The target was a winged helix-turn-helix DNA-binding domain from Halobacteria. Its site was a largely helical, arginine-rich surface bordered by loops and strands.

Target sequence: MRRSGSWQSVWDDRILEWIRENDGHGTPKKLKDSGLIRVSRAHISRRCQKLAENGLLKPVGNGAYIITEEGKAYLDEEYDAERKVYIEESTGSGENHATESTNNA

The binder was an antibody Fv with this starting sequence: VH: QVQLVQSGAEVKKPGASVKVSCKGSGYTFTESIIHWVRQAPGQRLEWIGEIAPSDDETYYNQKFKGRVTLTVDISASTAYMELSSLRSEDTAVYYCARLEVDDDGFTWLGVWGQGTLVTVSS VL: DVVMTQSPLSLPVTPGEPASISCRSSQSLLQGNAYSYFNWYLQKPGQSPQLLIYGISNRASGVPDRFSGSGSGTDFTLKISRVEAEDVGVYYCMQTSPSLSTFGQGTKVEIK

The predicted pose of the binder on its target:
């Protein structure tokens, strides 16, 4: 299961998934126009901003975002979005042991 | 014309609750986010919280310690702010405002309600 | 929490003269290459606040060109090139990041 942050909403995974599946970039307008994220464009924009503040997206100008390596790793259950560390496999109980990551910005 | 029209002034006793309404018109109510802001007499503007009408997602200023509840009624195009356990310090004008976001991601409070005076006195 | 600090808090002005208001944030407001959350509002006596400047330097519709904004990092400035009597009121800087918005203390501009 993905290790979501307490700051996340239910739409964030959909946003990240769509962006990854669409050449790694997107805008709130494109996300809204997809019909898959059923909240307002303003709400999607606020979620993109929150995802960027937490390192899963990166703003690249003109309202556009790209997914980060941390964002991809989060979707793949390899990154803990609350603790902002990569999840390290270890002997015994590796799911709960994570390597501290450097944040992208 | 985009407008936010708020309910009328309220007088309350300490310990009571108040519910202020904010009716939106001239736009599709679910297309924006509503903020609530208050201003005590002679004091600065103070942010209370925000609510997204499209899915009821809410965020609150922690100063209010769970005394505030933001809700919407989409069929009435109306947002509500309820503040409980009122104190004399809660005497203020309460504003609703609509968040604007442009295509470049700039974000501001573009449309404001007229304000609702809530007076808390014994 | 992001704290917004304005100076001065009171600014008596003579009509026709320039005025300048500073706002400092407790942390950088830079979002990528822009300041998307930083705005200035004017609250005239007896009125609701109204947007003046968004994104540091963009004038809202209907705002006269005597108003200008600038800044970067944590330091922001609103300038009025020639104050008019209608410019009296309280000026607020604001940041509106997702899930948390904060206002400065306000700068009361009045005719002396």
């Amino acid at each position: 299961m993905r290790r979501s942050g307490s700051w996340q909403s239910v739409w964030d995974d959909r946003i990240l998934e769509w962006i990854r599946e669409n050449d790694g970039h997107g805008t709130p307008k494109k996300l809204k126009d997809s019909g898959l994220i059923r909240v307002s464009r303003a709400h999607i924009s606020r979620r993109c901003q929150k995802l960027a503040e937490n390192g899963l997206l990166k703003p690249v100008g003109n309202g556009a975002y790209i997914i980060t390596e941390e964002g991809k790793a989060y979707l793949d259950e390899e990154y803990d979005a609350e603790r902002k560390v990569y999840i390290e496999e270890s002997t015994g109980s590796g799911e709960n042991h994570a390597t501290e990551s450097t944040n992208n910005a | 014309q985009v407008q936010l029209v708020q309910s009328g002034a309220e007088v309350k006793k300490p310990g009571a609750s108040v519910k202020v309404s904010c009716k939106g018109s001239g736009y599709t109510f679910t297309e924006s986010i509503i903020h609530w802001v208050r201003q005590a007499p002679g004091q600065r503007l103070e942010w209370i919280g925000e609510i997204a009408p499209s899915d009821d997602e809410t965020y609150y200023n922690q100063k209010f310690k769970g005394r505030v509840t933001l809700t919407v009624d989409i069929s009435a195009s109306t947002a509500y702010m309820e503040l409980s356990s009122l104190r004399s310090e809660d005497t203020a004008v309460y504003y609703c405002a609509r968040l604007e976001v442009d295509d470049d991601g700039f974000t501001w409070l573009g449309v404001w309600g007229q304000g609702t005076l809530v007076t808390v006195s014994s | 929490d992001v704290v917004m600090t304005q100076s001065p808090l009171s600014l008596p002005v003579t009509p026709g003269e320039p005025a300048s208001i500073s706002c400092r944030s407790s942390q950088s407001l830079l979002q990528g290459n822009a300041y998307s959350y930083f705005n200035w509002y004017l609250q005239k006596p007896g009125q609701s606040p109204q947007l003046l400047i968004y994104g540091i330097s963009n004038r809202a519709s209907g705002v006269p060109d005597r108003f200008s904004g600038s800044g970067s990092g944590t330091d922001f400035t609103l300038k009025i090139s020639r104050v008019e009597a209608e410019d009296v009121g309280v000026y607020y800087c604001m940041q509106t990041s997702p899930s948390l918005s904060t206002f400065g203390q306000g700068t009361k501009v009045e005719i002396k």

Residues are numbered sequentially along each chain, not by an antibody scheme. All structures and binding effects were computed, and none was measured experimentally.

In the first trial, the VH D55N/VL S99T variant was dropped, being predicted to bind far worse than the start. VH D55, in CDR-H2, had hydrogen-bonded to target W11 and H43 and rested against V39 and H43. VL S99, in CDR-L3, had hydrogen-bonded to target K50. The variant could not be placed reliably on the target. Losing a negative charge beside a basic surface may have mattered, but neither substitution was tested alone.

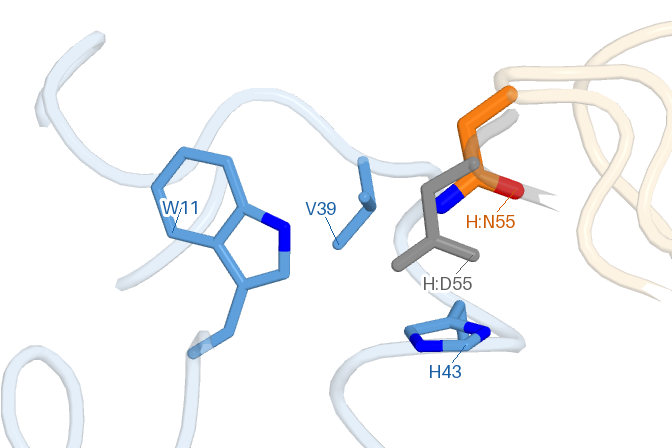
VH D55N is shown with the old side chain in gray, the new one in orange, and target W11, V39 and H43 in blue. In every panel, a dashed line is a polar contact in that particular model; some don't hold up in repeat predictions, and the text doesn't count them.

Predicted engagement of the target by the VL Y37I variant waned sharply. This CDR-L1 tyrosine had lain against target Q49 and hydrogen-bonded to E53. Isoleucine is shorter and lacks a hydroxyl, so it probably could not fill both roles, although no dependable model of the complex emerged.

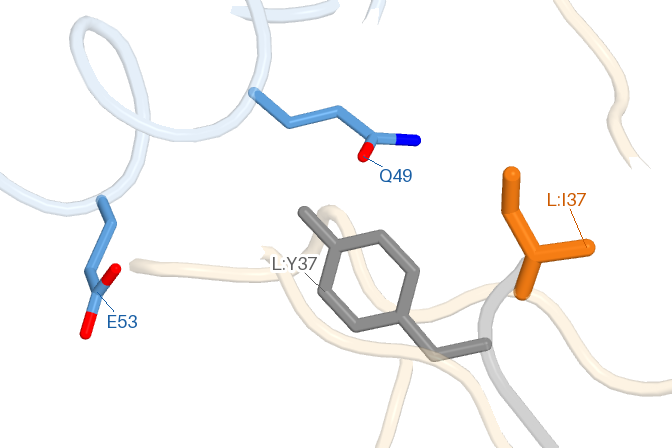
VL Y37I is shown with target Q49 and E53.

When VH L99F was introduced into the starting design, predicted binding improved. Both leucine and phenylalanine at this CDR-H3 position lay against target R46, but an aromatic ring may offer arginine a broader, more favorable surface. The variant became the best design so far, despite losing the hydrogen bond from the VL S97 backbone to target R46.

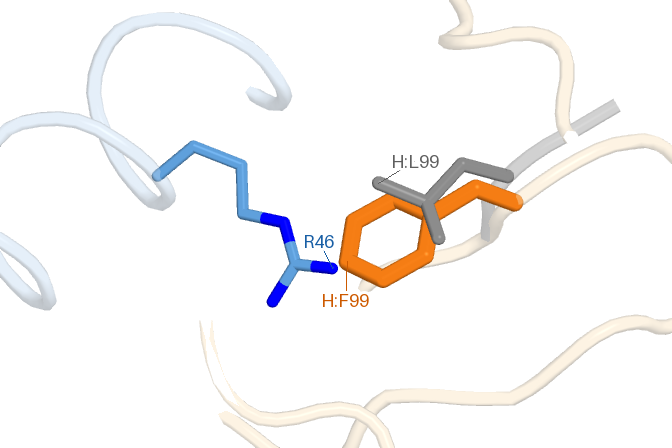
VH L99F is shown with target R46.

Taken on its own, VH E31H appeared to disfavor modelled binding. Either residue at this CDR-H1 position only grazed target S40 and A42, and VL N33 gained a contact with target P59. These contacts did not explain the decline, which may have reflected lost long-range attraction to the basic site.

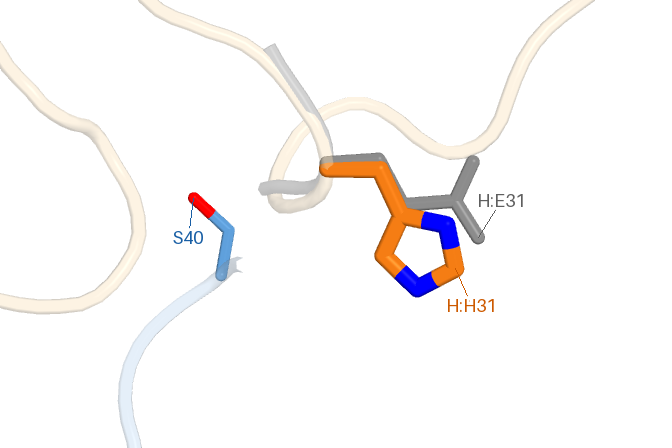
VH E31H is shown with target S40.

For VL T96N, predicted binding was up, and the substitution was carried forward with VH L99F. This CDR-L3 residue hydrogen-bonded to target R46 through its backbone both before and after, while VL S99 lost its bond to target K50. The contacts offered no clear reason for the gain.

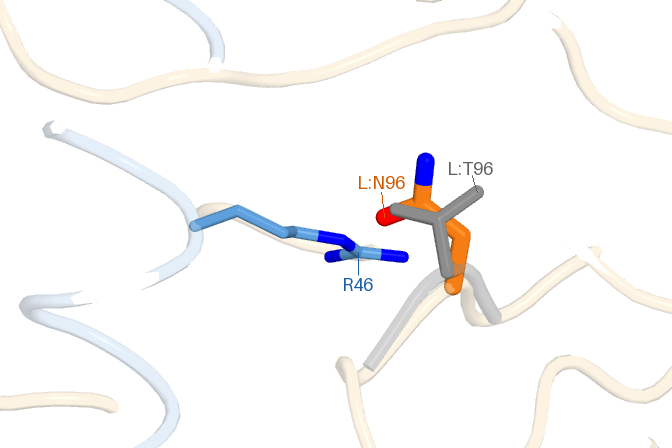
VL T96N is shown with target R46.

Introducing VH E31T/VL S101D produced a decline in predicted binding. VH T31 formed a backbone hydrogen bond to target S40. In CDR-L3, VL D101 formed a salt bridge with target R46, which the serine had scarcely reached. Removing the VH glutamate or burying the new aspartate may have outweighed these bonds, but the trial did not separate the two.

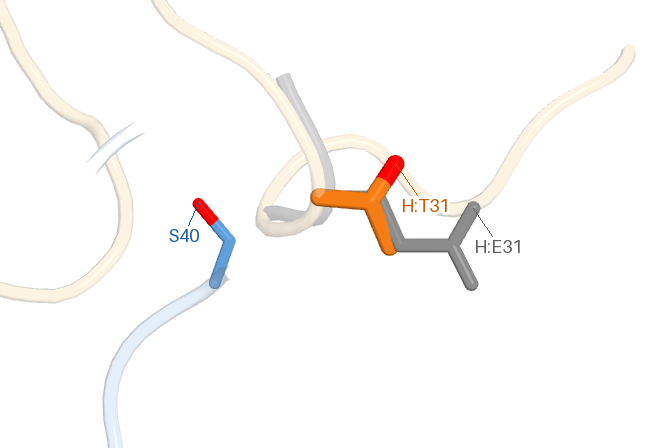
VH E31T is shown with target S40.

The VH I33T variant was set aside, as it was predicted to bind worse. The CDR-H1 isoleucine had sat against target A42 and R46, whereas threonine made no lasting contact. VH D55 also lost its packing against target V39 and H43, although VH V101 gained contact with target R41. The smaller, more polar side chain probably filled this space less well.

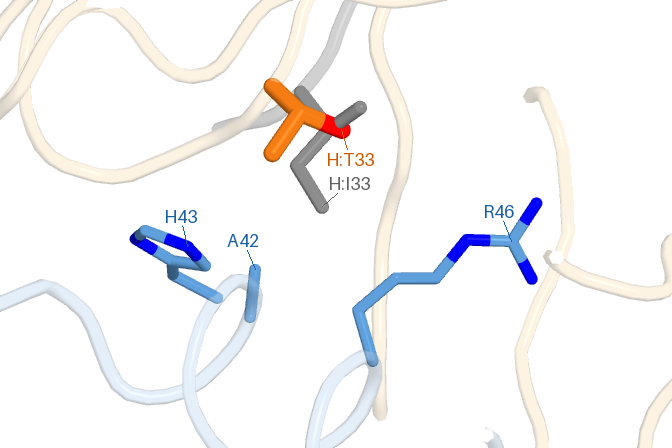
VH I33T is shown with target A42, H43 and R46.

Modelled engagement by the VH E57T/D104K variant persisted essentially unchanged, and the pair was not retained. In CDR-H2, VH T57 still touched target H43 but lacked the glutamate's hydrogen bond to it, along with the salt bridge and packing at target R47. In CDR-H3, VH K104 preserved a backbone-to-backbone hydrogen bond with target G63. New bonds from VL N33 to target Y65 and from VL Y37 to target E53 may have offset the losses.

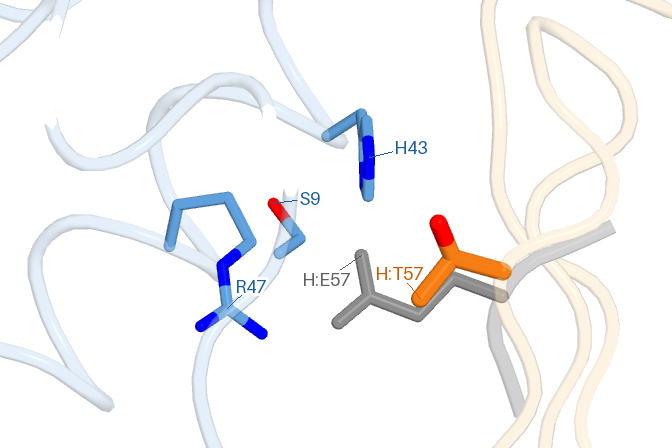
VH E57T is shown with target S9, H43 and R47.

When VL S101H was introduced into the best design so far, predicted binding declined steeply. Unlike serine, histidine hydrogen-bonded to target R46, but that arginine lost its bond to the VL N96 backbone and its contact with VL P98. A larger residue here probably disturbed the arrangement around the arginine, a reading also compatible with the earlier aspartate variant.

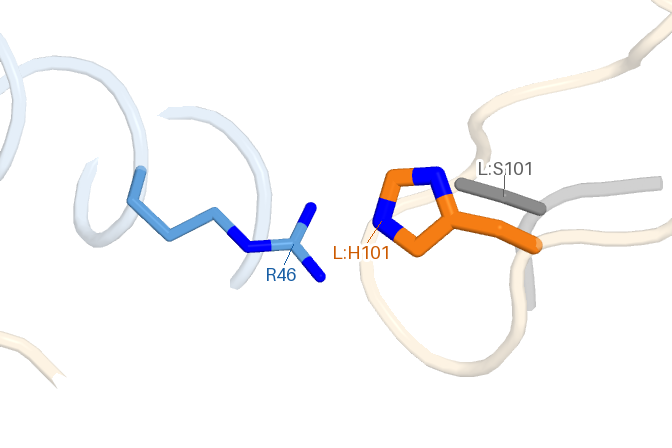
VL S101H is shown with target R46.

Taken as a pair, VH T30S/Y59Q appeared to favor modelled binding, and both substitutions were carried forward. VH position 30, in CDR-H1, remained at the fringe of the site near target S40. In CDR-H2, VH Y59 had hydrogen-bonded to target R47, whereas glutamine bonded to target K50. The VL S97 backbone also regained its bond to target R46. The contacts changed more at VH 59, but neither substitution could be credited alone.

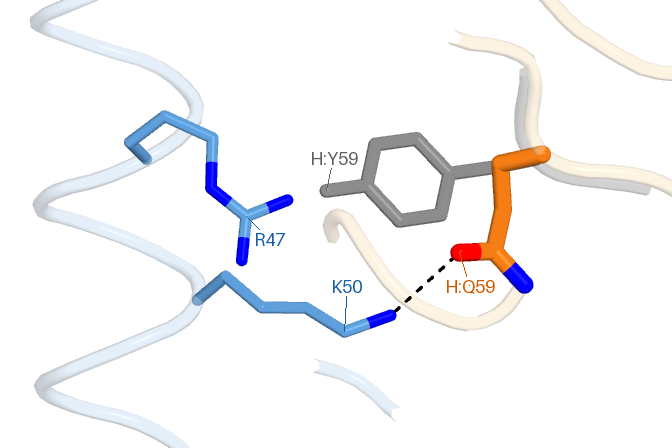
VH Y59Q is shown with target R47 and K50.

For VH S54L, predicted binding was roughly flat, and serine was kept. Leucine maintained this CDR-H2 position's contact with target V39 but gave up the hydrogen bond to target H43. Either that bond contributed little or the added nonpolar surface compensated for it.

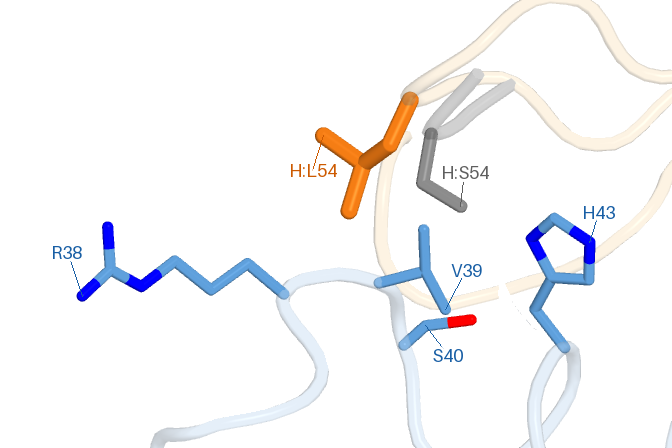
VH S54L is shown with target R38, V39, S40 and H43.

Introducing VH E31Y brought a large decline in predicted binding. Tyrosine, like glutamate, only brushed target S40 and A42, so direct contacts did not account for the result. Histidine, threonine and tyrosine had all removed a negative charge here, consistent with an electrostatic role for the glutamate, though charge alone would not explain why tyrosine cost so much.

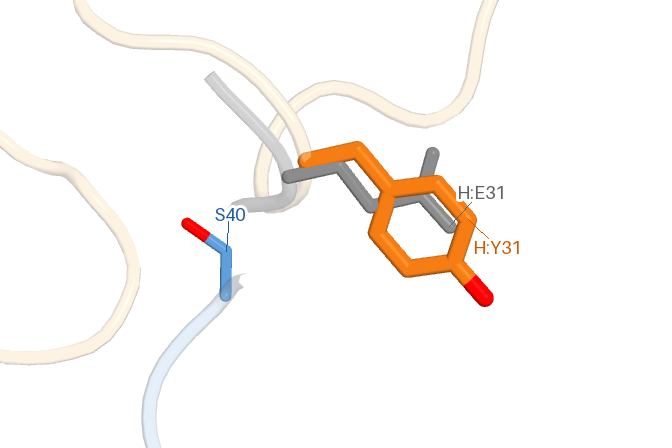
VH E31Y is shown with target S40.

The VH F99L variant, a reversion to the starting residue, was predicted to bind worse and was dropped. In this background phenylalanine spanned target A42 and R46, whereas leucine reached only R46. The result agreed with the forward substitution and suggested that the ring's wider coverage was useful.

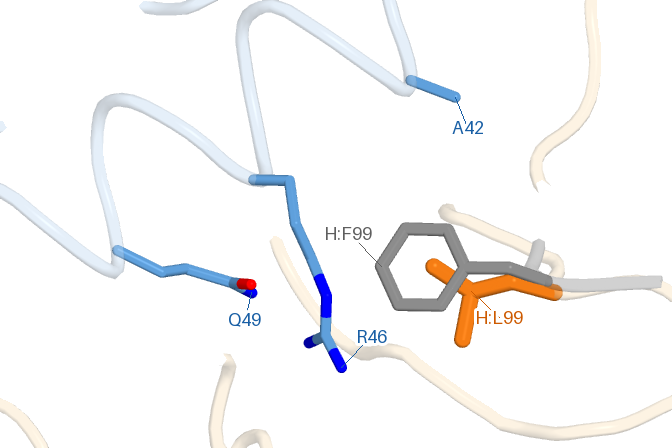
VH F99L is shown with target A42, R46 and Q49.

Computed engagement by the VH D104N variant remained about the same, and aspartate was kept. The main-chain hydrogen bond with target G63 survived, as it had with lysine. This position therefore seemed to act through its backbone, with little dependence on charge.

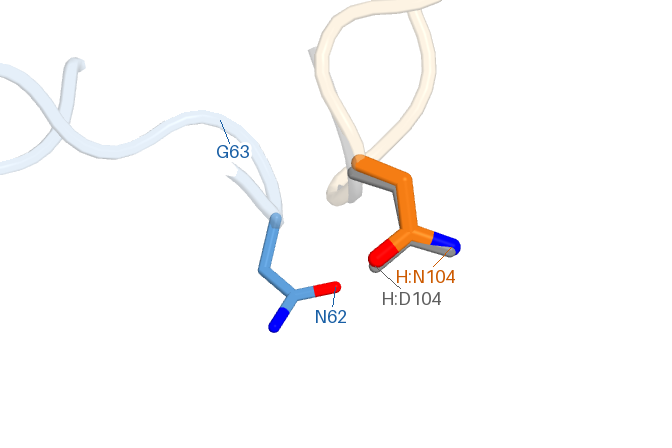
VH D104N is shown with target N62 and G63.

When VH S32W was introduced into the best design so far, predicted binding declined. The CDR-H1 serine had made only marginal contact with target S40 and A42, and tryptophan held no stable contact. VH F99 also lost contact with target A42, as did VL Y37 with target Q49, suggesting that the bulky ring shifted the fit of other loops.

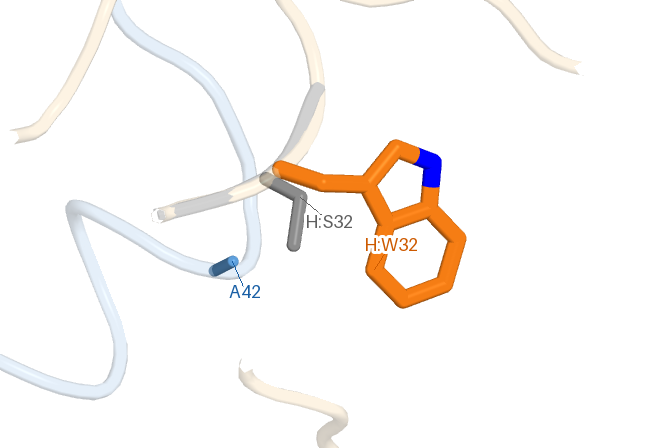
VH S32W is shown with target A42.

The best design overall combined VH T30S/Y59Q/L99F with VL T96N and was predicted to bind far better than the start.

Final sequence: VH: QVQLVQSGAEVKKPGASVKVSCKGSGYTFSESIIHWVRQAPGQRLEWIGEIAPSDDETQYNQKFKGRVTLTVDISASTAYMELSSLRSEDTAVYYCARFEVDDDGFTWLGVWGQGTLVTVSS VL: DVVMTQSPLSLPVTPGEPASISCRSSQSLLQGNAYSYFNWYLQKPGQSPQLLIYGISNRASGVPDRFSGSGSGTDFTLKISRVEAEDVGVYYCMQNSPSLSTFGQGTKVEIK

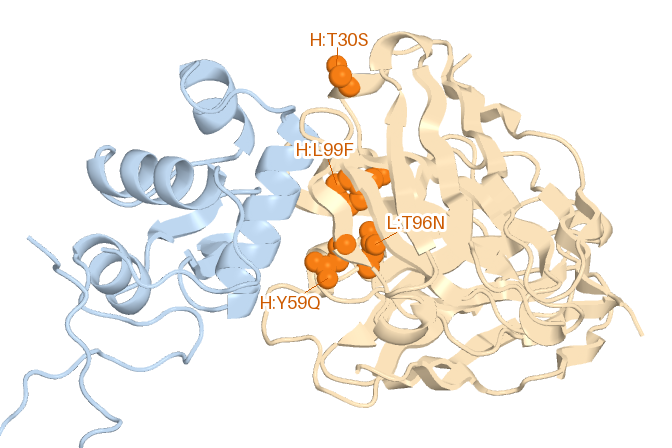
The final complex is shown with the target in pale blue, the binder in pale orange, and side chains that differ from the start as orange spheres.

The predictions favored a binder that enclosed target R46, with an aromatic ring at VH 99, a nonpolar side chain at VH 33 and a salt bridge from VH E50. VL P98 and the backbones of VL N96 and S97 completed the enclosure, with asparagine preferred to threonine at VL 96. Around this center, VH D55 met target W11, V39 and H43, the VL Y37 ring lay against target Q49, and VH Q59 bonded to target K50. VH D103 paired with target R41, although it, VH E50 and VL P98 were never varied.

The predictions also favored keeping glutamate at VH 31 and small residues at VH 32 and VL 101, while VH 54, VH 104 and, within a pair, VH 57 tolerated change. They argued against shortening VH I33 or VL Y37 and, less certainly, against neutralizing VH D55. An added bond to target R46 was best avoided when it displaced that arginine's existing partners.